Target, an acetyltransferase from Actinomycetota: MSEIEIQVRRFDAAESQALIRAALADLGQRYGGSGDETPVDAAEFEPPAGTFLVAYLDGRPVGCGGWRSHGDDGETAELKRMYTAPAARGRGVARSVLAAVERSAREQGRKRIILECGDRQPEALALYTAAGYEPIPNFGFYRNEPGCLSFARPL

Starting nanobody, numbered sequentially along the chain: QVQLVESGGGLVQAGGSLRLSCAASERLSNFPILGWFRQAPGKEREFVAAISWRFGNTDYADSVKGRFTISRDNNKNTISLQMNSLKPEDTAVYYCAADKNGYYYLTEEGYDHWGQGTQVTVSS

This is the structural model for those sequences.
Amino acid sequence: MSEIEIQVRRFDAAESQALIRAALADLGQRYGGSGDETPVDAAEFEPPAGTFLVAYLDGRPVGCGGWRSHGDDGETAELKRMYTAPAARGRGVARSVLAAVERSAREQGRKRIILECGDRQPEALALYTAAGYEPIPNFGFYRNEPGCLSFARPL
Amino acid sequence: QVQLVESGGGLVQAGGSLRLSCAASERLSNFPILGWFRQAPGKEREFVAAISWRFGNTDYADSVKGRFTISRDNNKNTISLQMNSLKPEDTAVYYCAADKNGYYYLTEEGYDHWGQGTQVTVSS
């Protein structure tokens, strides 16, 4: 059985950007357009105020996810760029990445993690619900869009 | 079935303030999102503000941002709406609402439980 290996990577590394482009393309197919127009800066995903993680199966990059700081209180992490390549789905990759993102944020002193997702991402909704996330009022770039959902979990 | 009861409505001159309160027959911590809506005569009921009970995150309609503040009080088991700089267009019946699922908090269809409403009238 192949084991999932998760490593910290730079957000702007070529390998990371390939997964991020795939993630945005997948969102674009579901919603039309570019996928996610929320402003991000690669520096936001660097320790200690953030991180970016890549998951590997048999040495191949198959998934990713990261967190960045939300607001200036030092307590809130925002999950972004969760993705699992289609060929690697159903193998626990997303769950493993989510757990690793949560551990990273907790180790950096964050007390909660928040996220946005859309109601056209049923697999994402199932993942976050099973992981104990609960709905909150919208906060992000898409907060006024119909179908934007926001969730939080304590860390 | 939770019962929600609003209070604090009344008549106020433009530029004035009112504080609305909503009490509940069971713990509001049972509901992920609580909200305030309002309905002016001849109009649809519209979103005003929402709060996450557990996390304190808030959202506001653009028309009230900076003037209205939603808050929660665990000891009193209430939510409140502080309304400052009131305008005649804020005249409406204000409703407290609770959402067990929390997904679509911007519309009335997203809420399962509603109060009877309290009248707010802002005179010129």

All structures here were modeled, and every effect on binding is a prediction drawn from them rather than a measurement.

## Variant 1: Y105N

Against the starting design, the first reference, Y105N was at a large disadvantage in predicted binding. Tyr105 in CDR3 had rested against the target's Pro137 and Asn138 and hydrogen-bonded to the Asn138 backbone. With asparagine, no reliable complex emerged, perhaps because a short amide offers neither the ring's surface nor its reach.

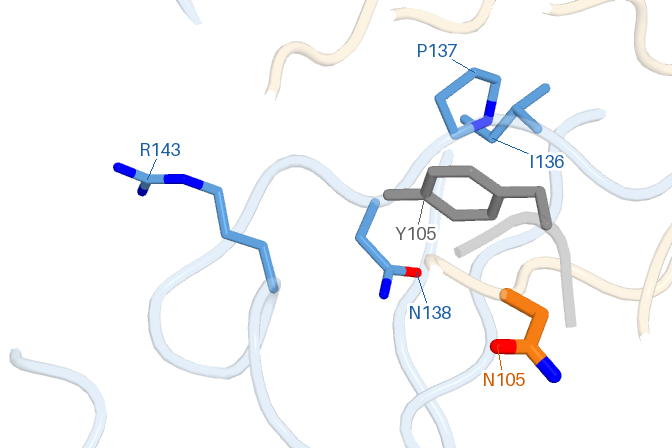
Y105N overlaid on the earlier pose near Ile136, Pro137, Asn138 and Arg143, with the old side chain gray, the new one orange and target residues blue. Only one of the repeated predictions is pictured each time, with dashes for its possible hydrogen bonds; the discussion ignores those that don't recur across predictions.

## Variant 2: I33R

By the model's reckoning, I33R was a far weaker binder than the reference. Ile33 in CDR1 had lain along the target's Pro135, Ile136 and Pro137, and arginine left the binding position uncertain. A long, charged side chain probably suited this nonpolar loop poorly.

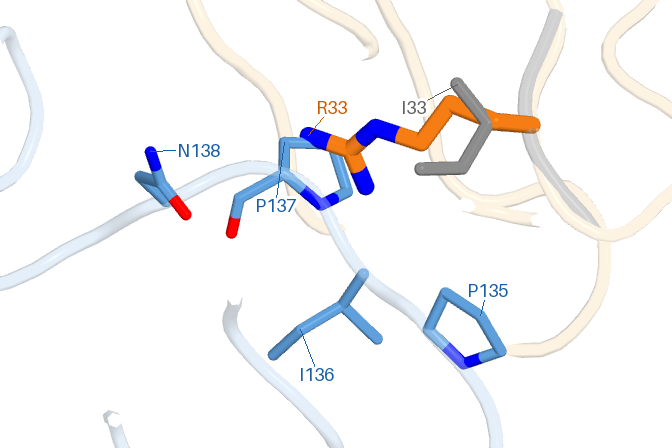
I33R overlaid on the earlier pose, with target Pro135, Ile136, Pro137 and Asn138.

## Variant 3: R54L

For this binder, R54L helped predicted binding, and the variant became the reference. Arg54 in CDR2 had touched the target's Glu134 and Pro154 and formed a salt bridge with Glu134. Leucine kept only a contact with Glu134, so the contacts alone did not explain the gain. The salt bridge may have been worth little, since charged groups must shed water to pair.

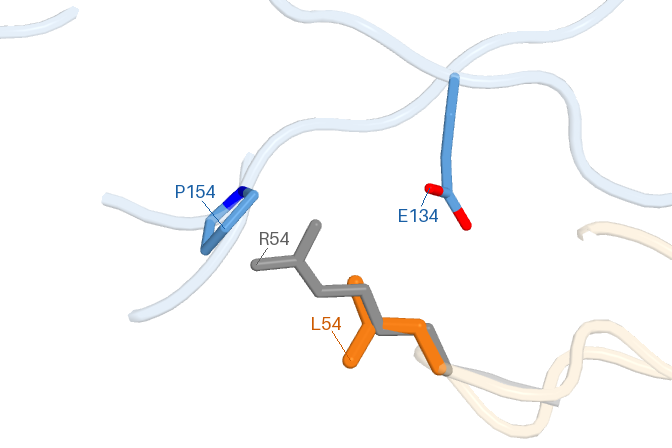
R54L beside target Glu134 and Pro154.

## Variant 4: G102P

With G102P, modeled engagement of the target waned sharply. Gly102 in CDR3 had only grazed the target's Pro135, yet the proline variant could not be placed with confidence. Glycine permits backbone angles that proline forbids, so the loop's shape may have suffered.

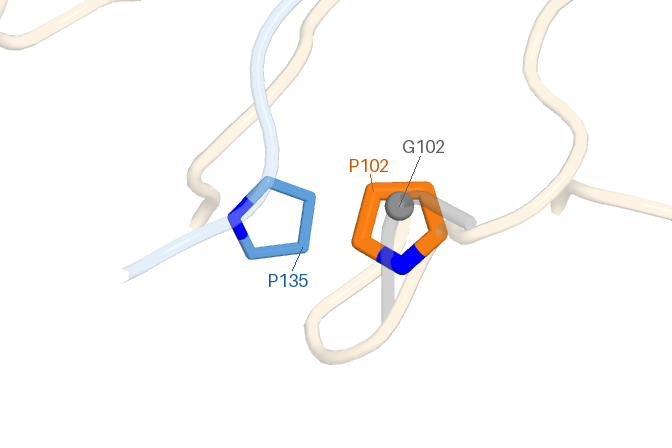
G102P near target Pro135.

## Variant 5: Y105Q

Y105Q was predicted to bind much more loosely than the reference. The tyrosine's contacts with target Pro137 and Asn138 gave way to an unsettled complex. Glutamine reaches further than asparagine, but a longer amide was apparently still no replacement for the ring.

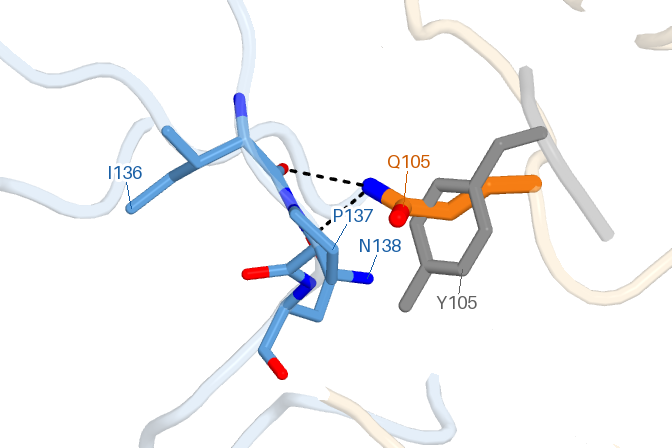
Y105Q with target Ile136, Pro137 and Asn138.

## Variant 6: G102R

The prediction for G102R was greatly reduced binding. Glycine's light touch on target Pro135 was replaced by no dependable arrangement. Together with the proline result, this suggested that the position needed glycine's small size or flexibility.

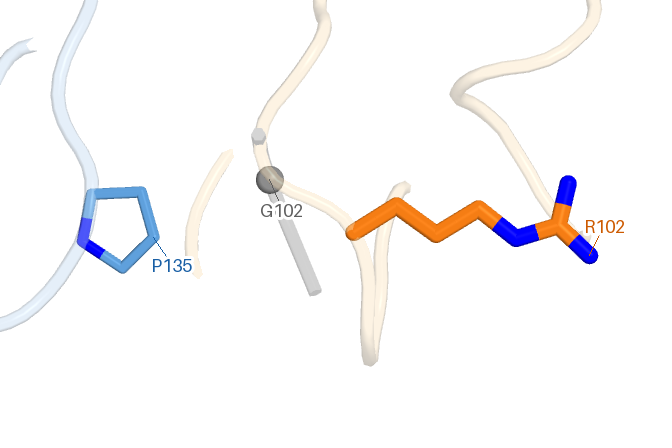
G102R overlaid on the earlier pose near target Pro135.

## Variant 7: I33G

Comparing I33G with the reference, the computed advantage lay heavily with the reference. Glycine removed the side chain that had met target Pro135, Ile136 and Pro137, and the model found no convincing fit. Since arginine had also fared badly, the position seemed to need nonpolar bulk of moderate size.

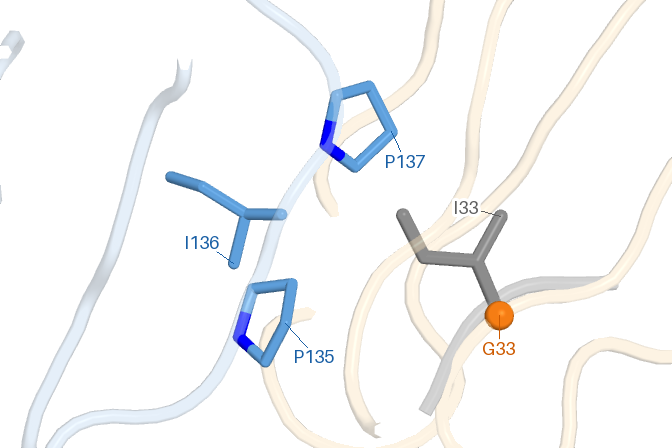
I33G overlaid on the earlier pose, with target Pro135, Ile136 and Pro137.

## Variant 8: F55W

The model rated F55W a much weaker binder than the reference. Phe55 in CDR2 had nestled among the target's Arg112, Glu134, Ile136, Ala152, Arg153 and Pro154. Tryptophan is also aromatic, but it yielded no trustworthy complex, possibly because its double ring was too large for such close surroundings.

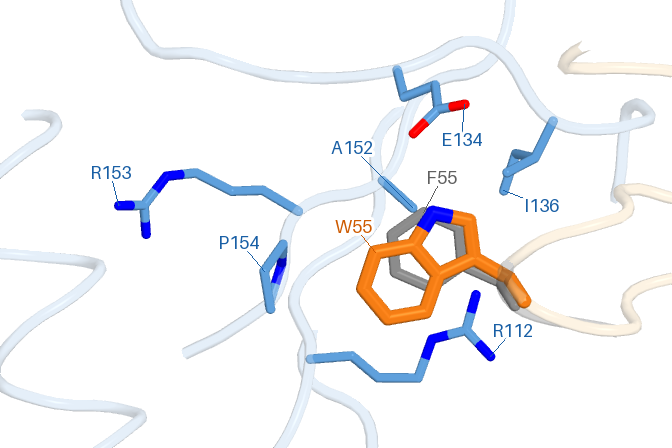
F55W among target Arg112, Glu134, Ile136, Ala152, Arg153 and Pro154.

## Variant 9: Y105R

Y105R severely hindered predicted binding. Arginine is long and can donate hydrogen bonds, yet it gave no well-defined complex in place of tyrosine's hold on target Pro137 and Asn138. Reach and polarity were apparently not enough without an aromatic face against the proline.

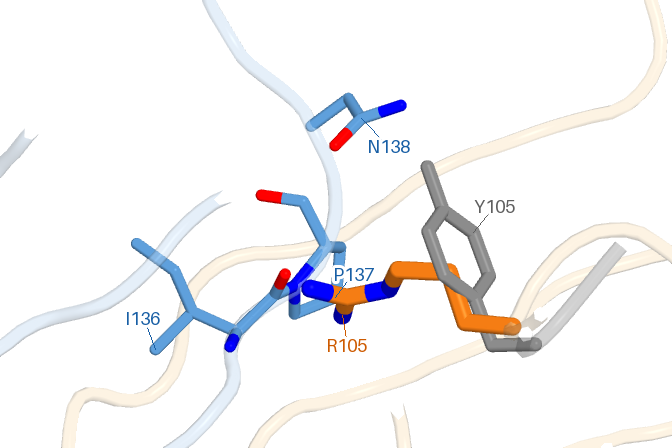
Y105R overlaid on the earlier pose, with target Ile136, Pro137 and Asn138.

## Variant 10: I51W

Computed engagement of the target fell steeply with I51W. Ile51 in CDR2 had only brushed the target's Pro137, and tryptophan left the docking unresolved. This position usually points into a nanobody's core, so the large ring may have disturbed the support for CDR2.

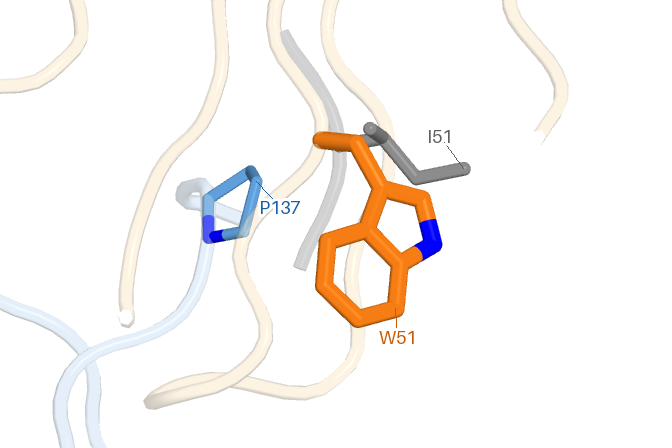
I51W overlaid on the earlier pose near target Pro137.

## Variant 11: A50L

A50L came out far looser than the reference in the prediction. Ala50 in CDR2 had made marginal contact with target Pro137, and with leucine the binder found no clear placement. The faint contact may have reflected a small side chain in a tight space, with no room for more.

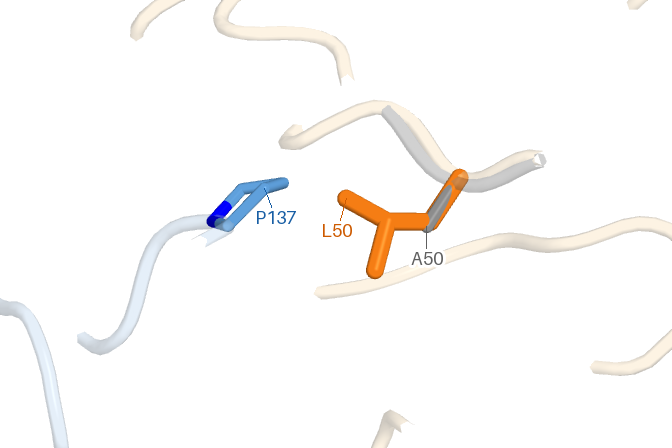
A50L overlaid on the earlier pose near target Pro137.

## Variant 12: N57F

N57F was predicted to enhance binding, and it joined R54L in the reference. Asn57 in CDR2 had just skimmed the target's Ile136 and Pro137, whereas phenylalanine lay against Arg112, Ile114 and Ile136. The ring probably helped by covering the two isoleucines and extending the nonpolar patch beside the binder's Phe55.

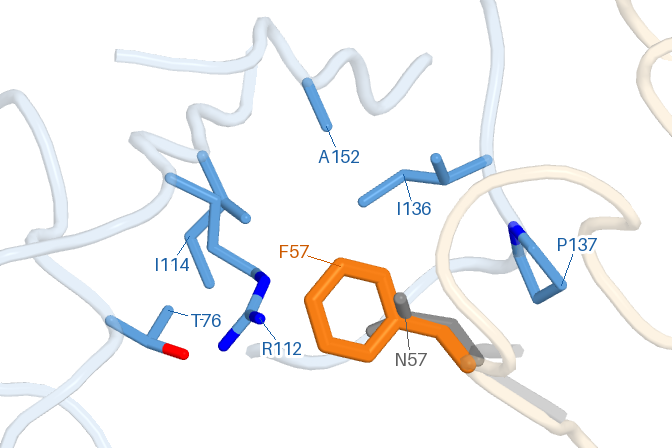
N57F with target Thr76, Arg112, Ile114, Ile136, Pro137 and Ala152.

## Variant 13: Y103R

Between Y103R and the reference, the predicted advantage went to the variant, and the substitution was carried forward. Tyr103 in CDR3 had contacted the target's Pro135, Leu149 and Phe151. Arginine kept only Leu149, while the binder's Leu54 gained a contact with target Pro154. A small shift in the binder's seating may have contributed, but the contacts offered no clear explanation.

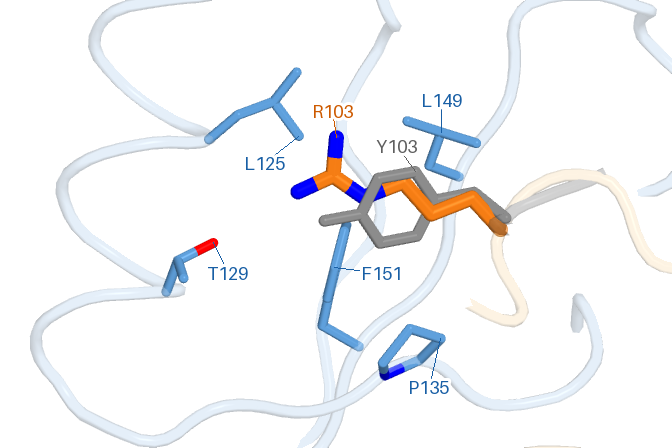
Y103R with target Leu125, Thr129, Pro135, Leu149 and Phe151.

## Variant 14: G102R

Tried again on the updated reference, G102R was a weaker binder by the model's reckoning. The loss was smaller than before, and arginine kept the same faint contact with target Pro135 that glycine had. It added nothing at the interface and may again have constrained the loop.

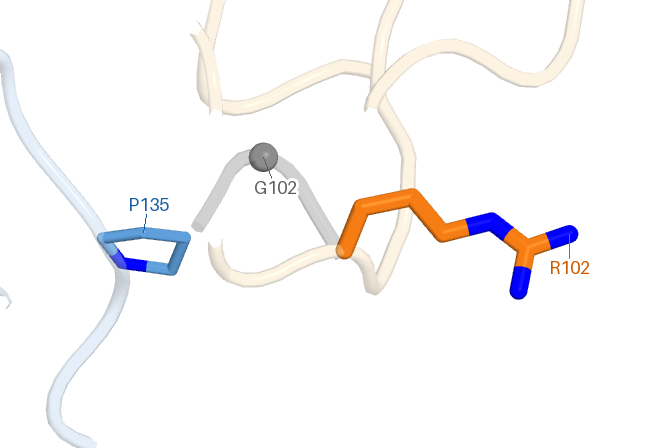
G102R beside target Pro135.

## Variant 15: N101K

For this binder, N101K was about neutral in predicted binding and was not kept. Asn101 in CDR3 and its lysine replacement both lay at the fringe of target Pro135. The added charge found no partner on the target, which likely explained why it mattered so little.

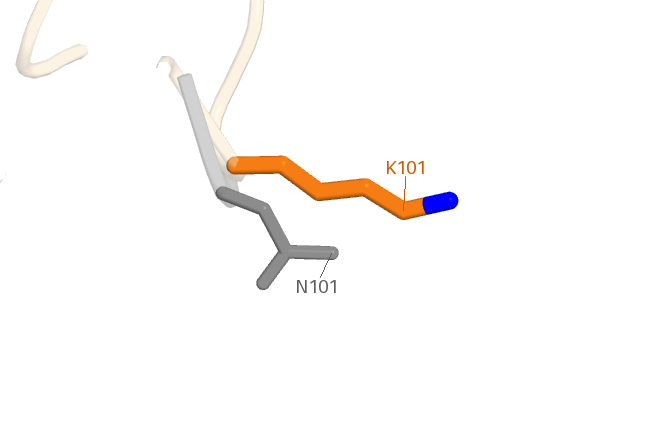
N101K, with no target residue close enough to be drawn.

## Variant 16: S52T

Predicted engagement of the target dropped greatly with S52T. Ser52 in CDR2 had sat against the target's Ile136, and threonine gave no credible bound arrangement. Threonine keeps the hydroxyl and adds only a methyl group, which suggested a very snug fit here.

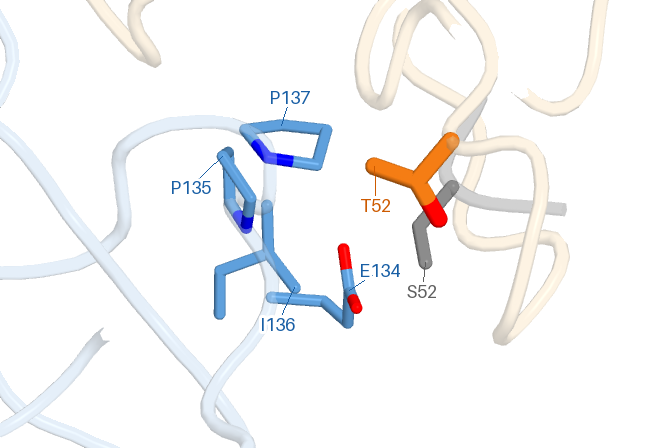
S52T with target Glu134, Pro135, Ile136 and Pro137.

## Variant 17: Y105E

Y105E was expected to bind far less tightly than the reference. Glutamate lost tyrosine's contacts with target Pro137 and Asn138 and formed no consistent ones of its own. The binder's Leu54 also lost target Pro154, and its Tyr104 lost a hydrogen bond to target Asp119. Tyr105 therefore seemed to steady the wider interface in a way that amide, basic and acidic replacements could not.

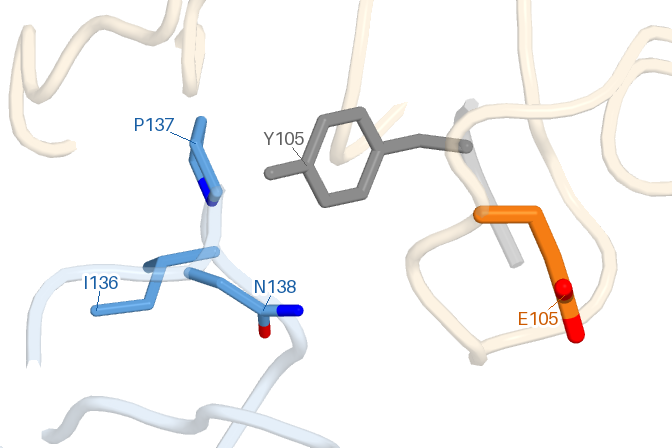
Y105E with target Ile136, Pro137 and Asn138.

## Variant 18: P32Q

The model's call on P32Q was a large reduction in binding. Pro32 in CDR1 and its glutamine replacement both touched the target's Glu134 and Pro135, so the contacts did not account for it. Proline's rigidity may have held the loop, and the neighboring Ile33, in position.

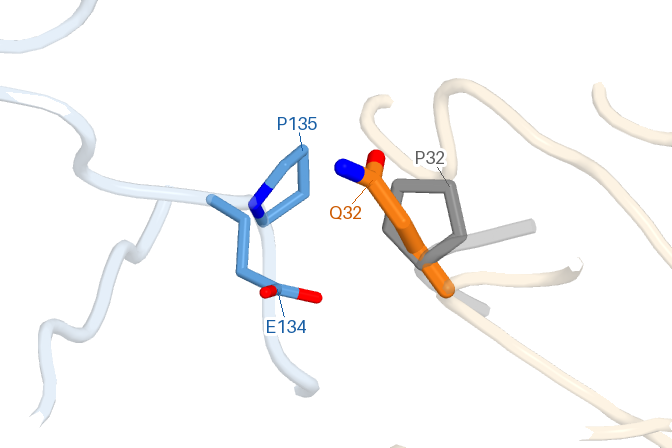
P32Q beside target Glu134 and Pro135.

## Final design and target preferences

The best design carried R54L, N57F and Y103R: QVQLVESGGGLVQAGGSLRLSCAASERLSNFPILGWFRQAPGKEREFVAAISWLFGFTDYADSVKGRFTISRDNNKNTISLQMNSLKPEDTAVYYCAADKNGRYYLTEEGYDHWGQGTQVTVSS

It was predicted to bind far better than the starting nanobody, with moderate confidence in the modeled interface.

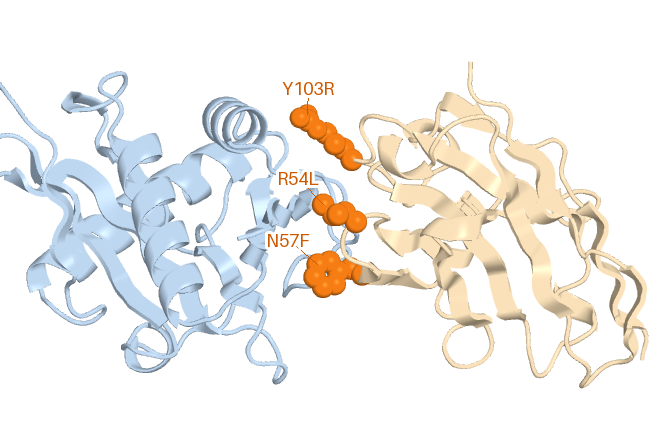
The whole final complex, with the target pale blue, the binder pale orange and the side chains changed from the start as orange spheres.

The predictions favored nonpolar cover for the target's Pro135–Pro137 loop and the nearby strands. On the binder, this meant a medium-sized aliphatic side chain at Ile33, phenylalanines at 55 and 57, and Tyr105 against target Pro137 with its hydrogen bond to the Asn138 backbone. Leucine was preferred to arginine at binder position 54, and arginine to tyrosine at 103, for less clear reasons. The final model also had hydrogen bonding from binder Tyr104 to target Asp119 and a salt bridge from binder Asp59 to target Arg143, though neither position was varied.

The predictions argued against enlarging the binder's Ala50, Ile51, Ser52 or Phe55, making Ile33 charged or tiny, and exchanging Tyr105 for a nonaromatic polar residue. They also favored keeping its Pro32 and Gly102, probably for the sake of loop shape.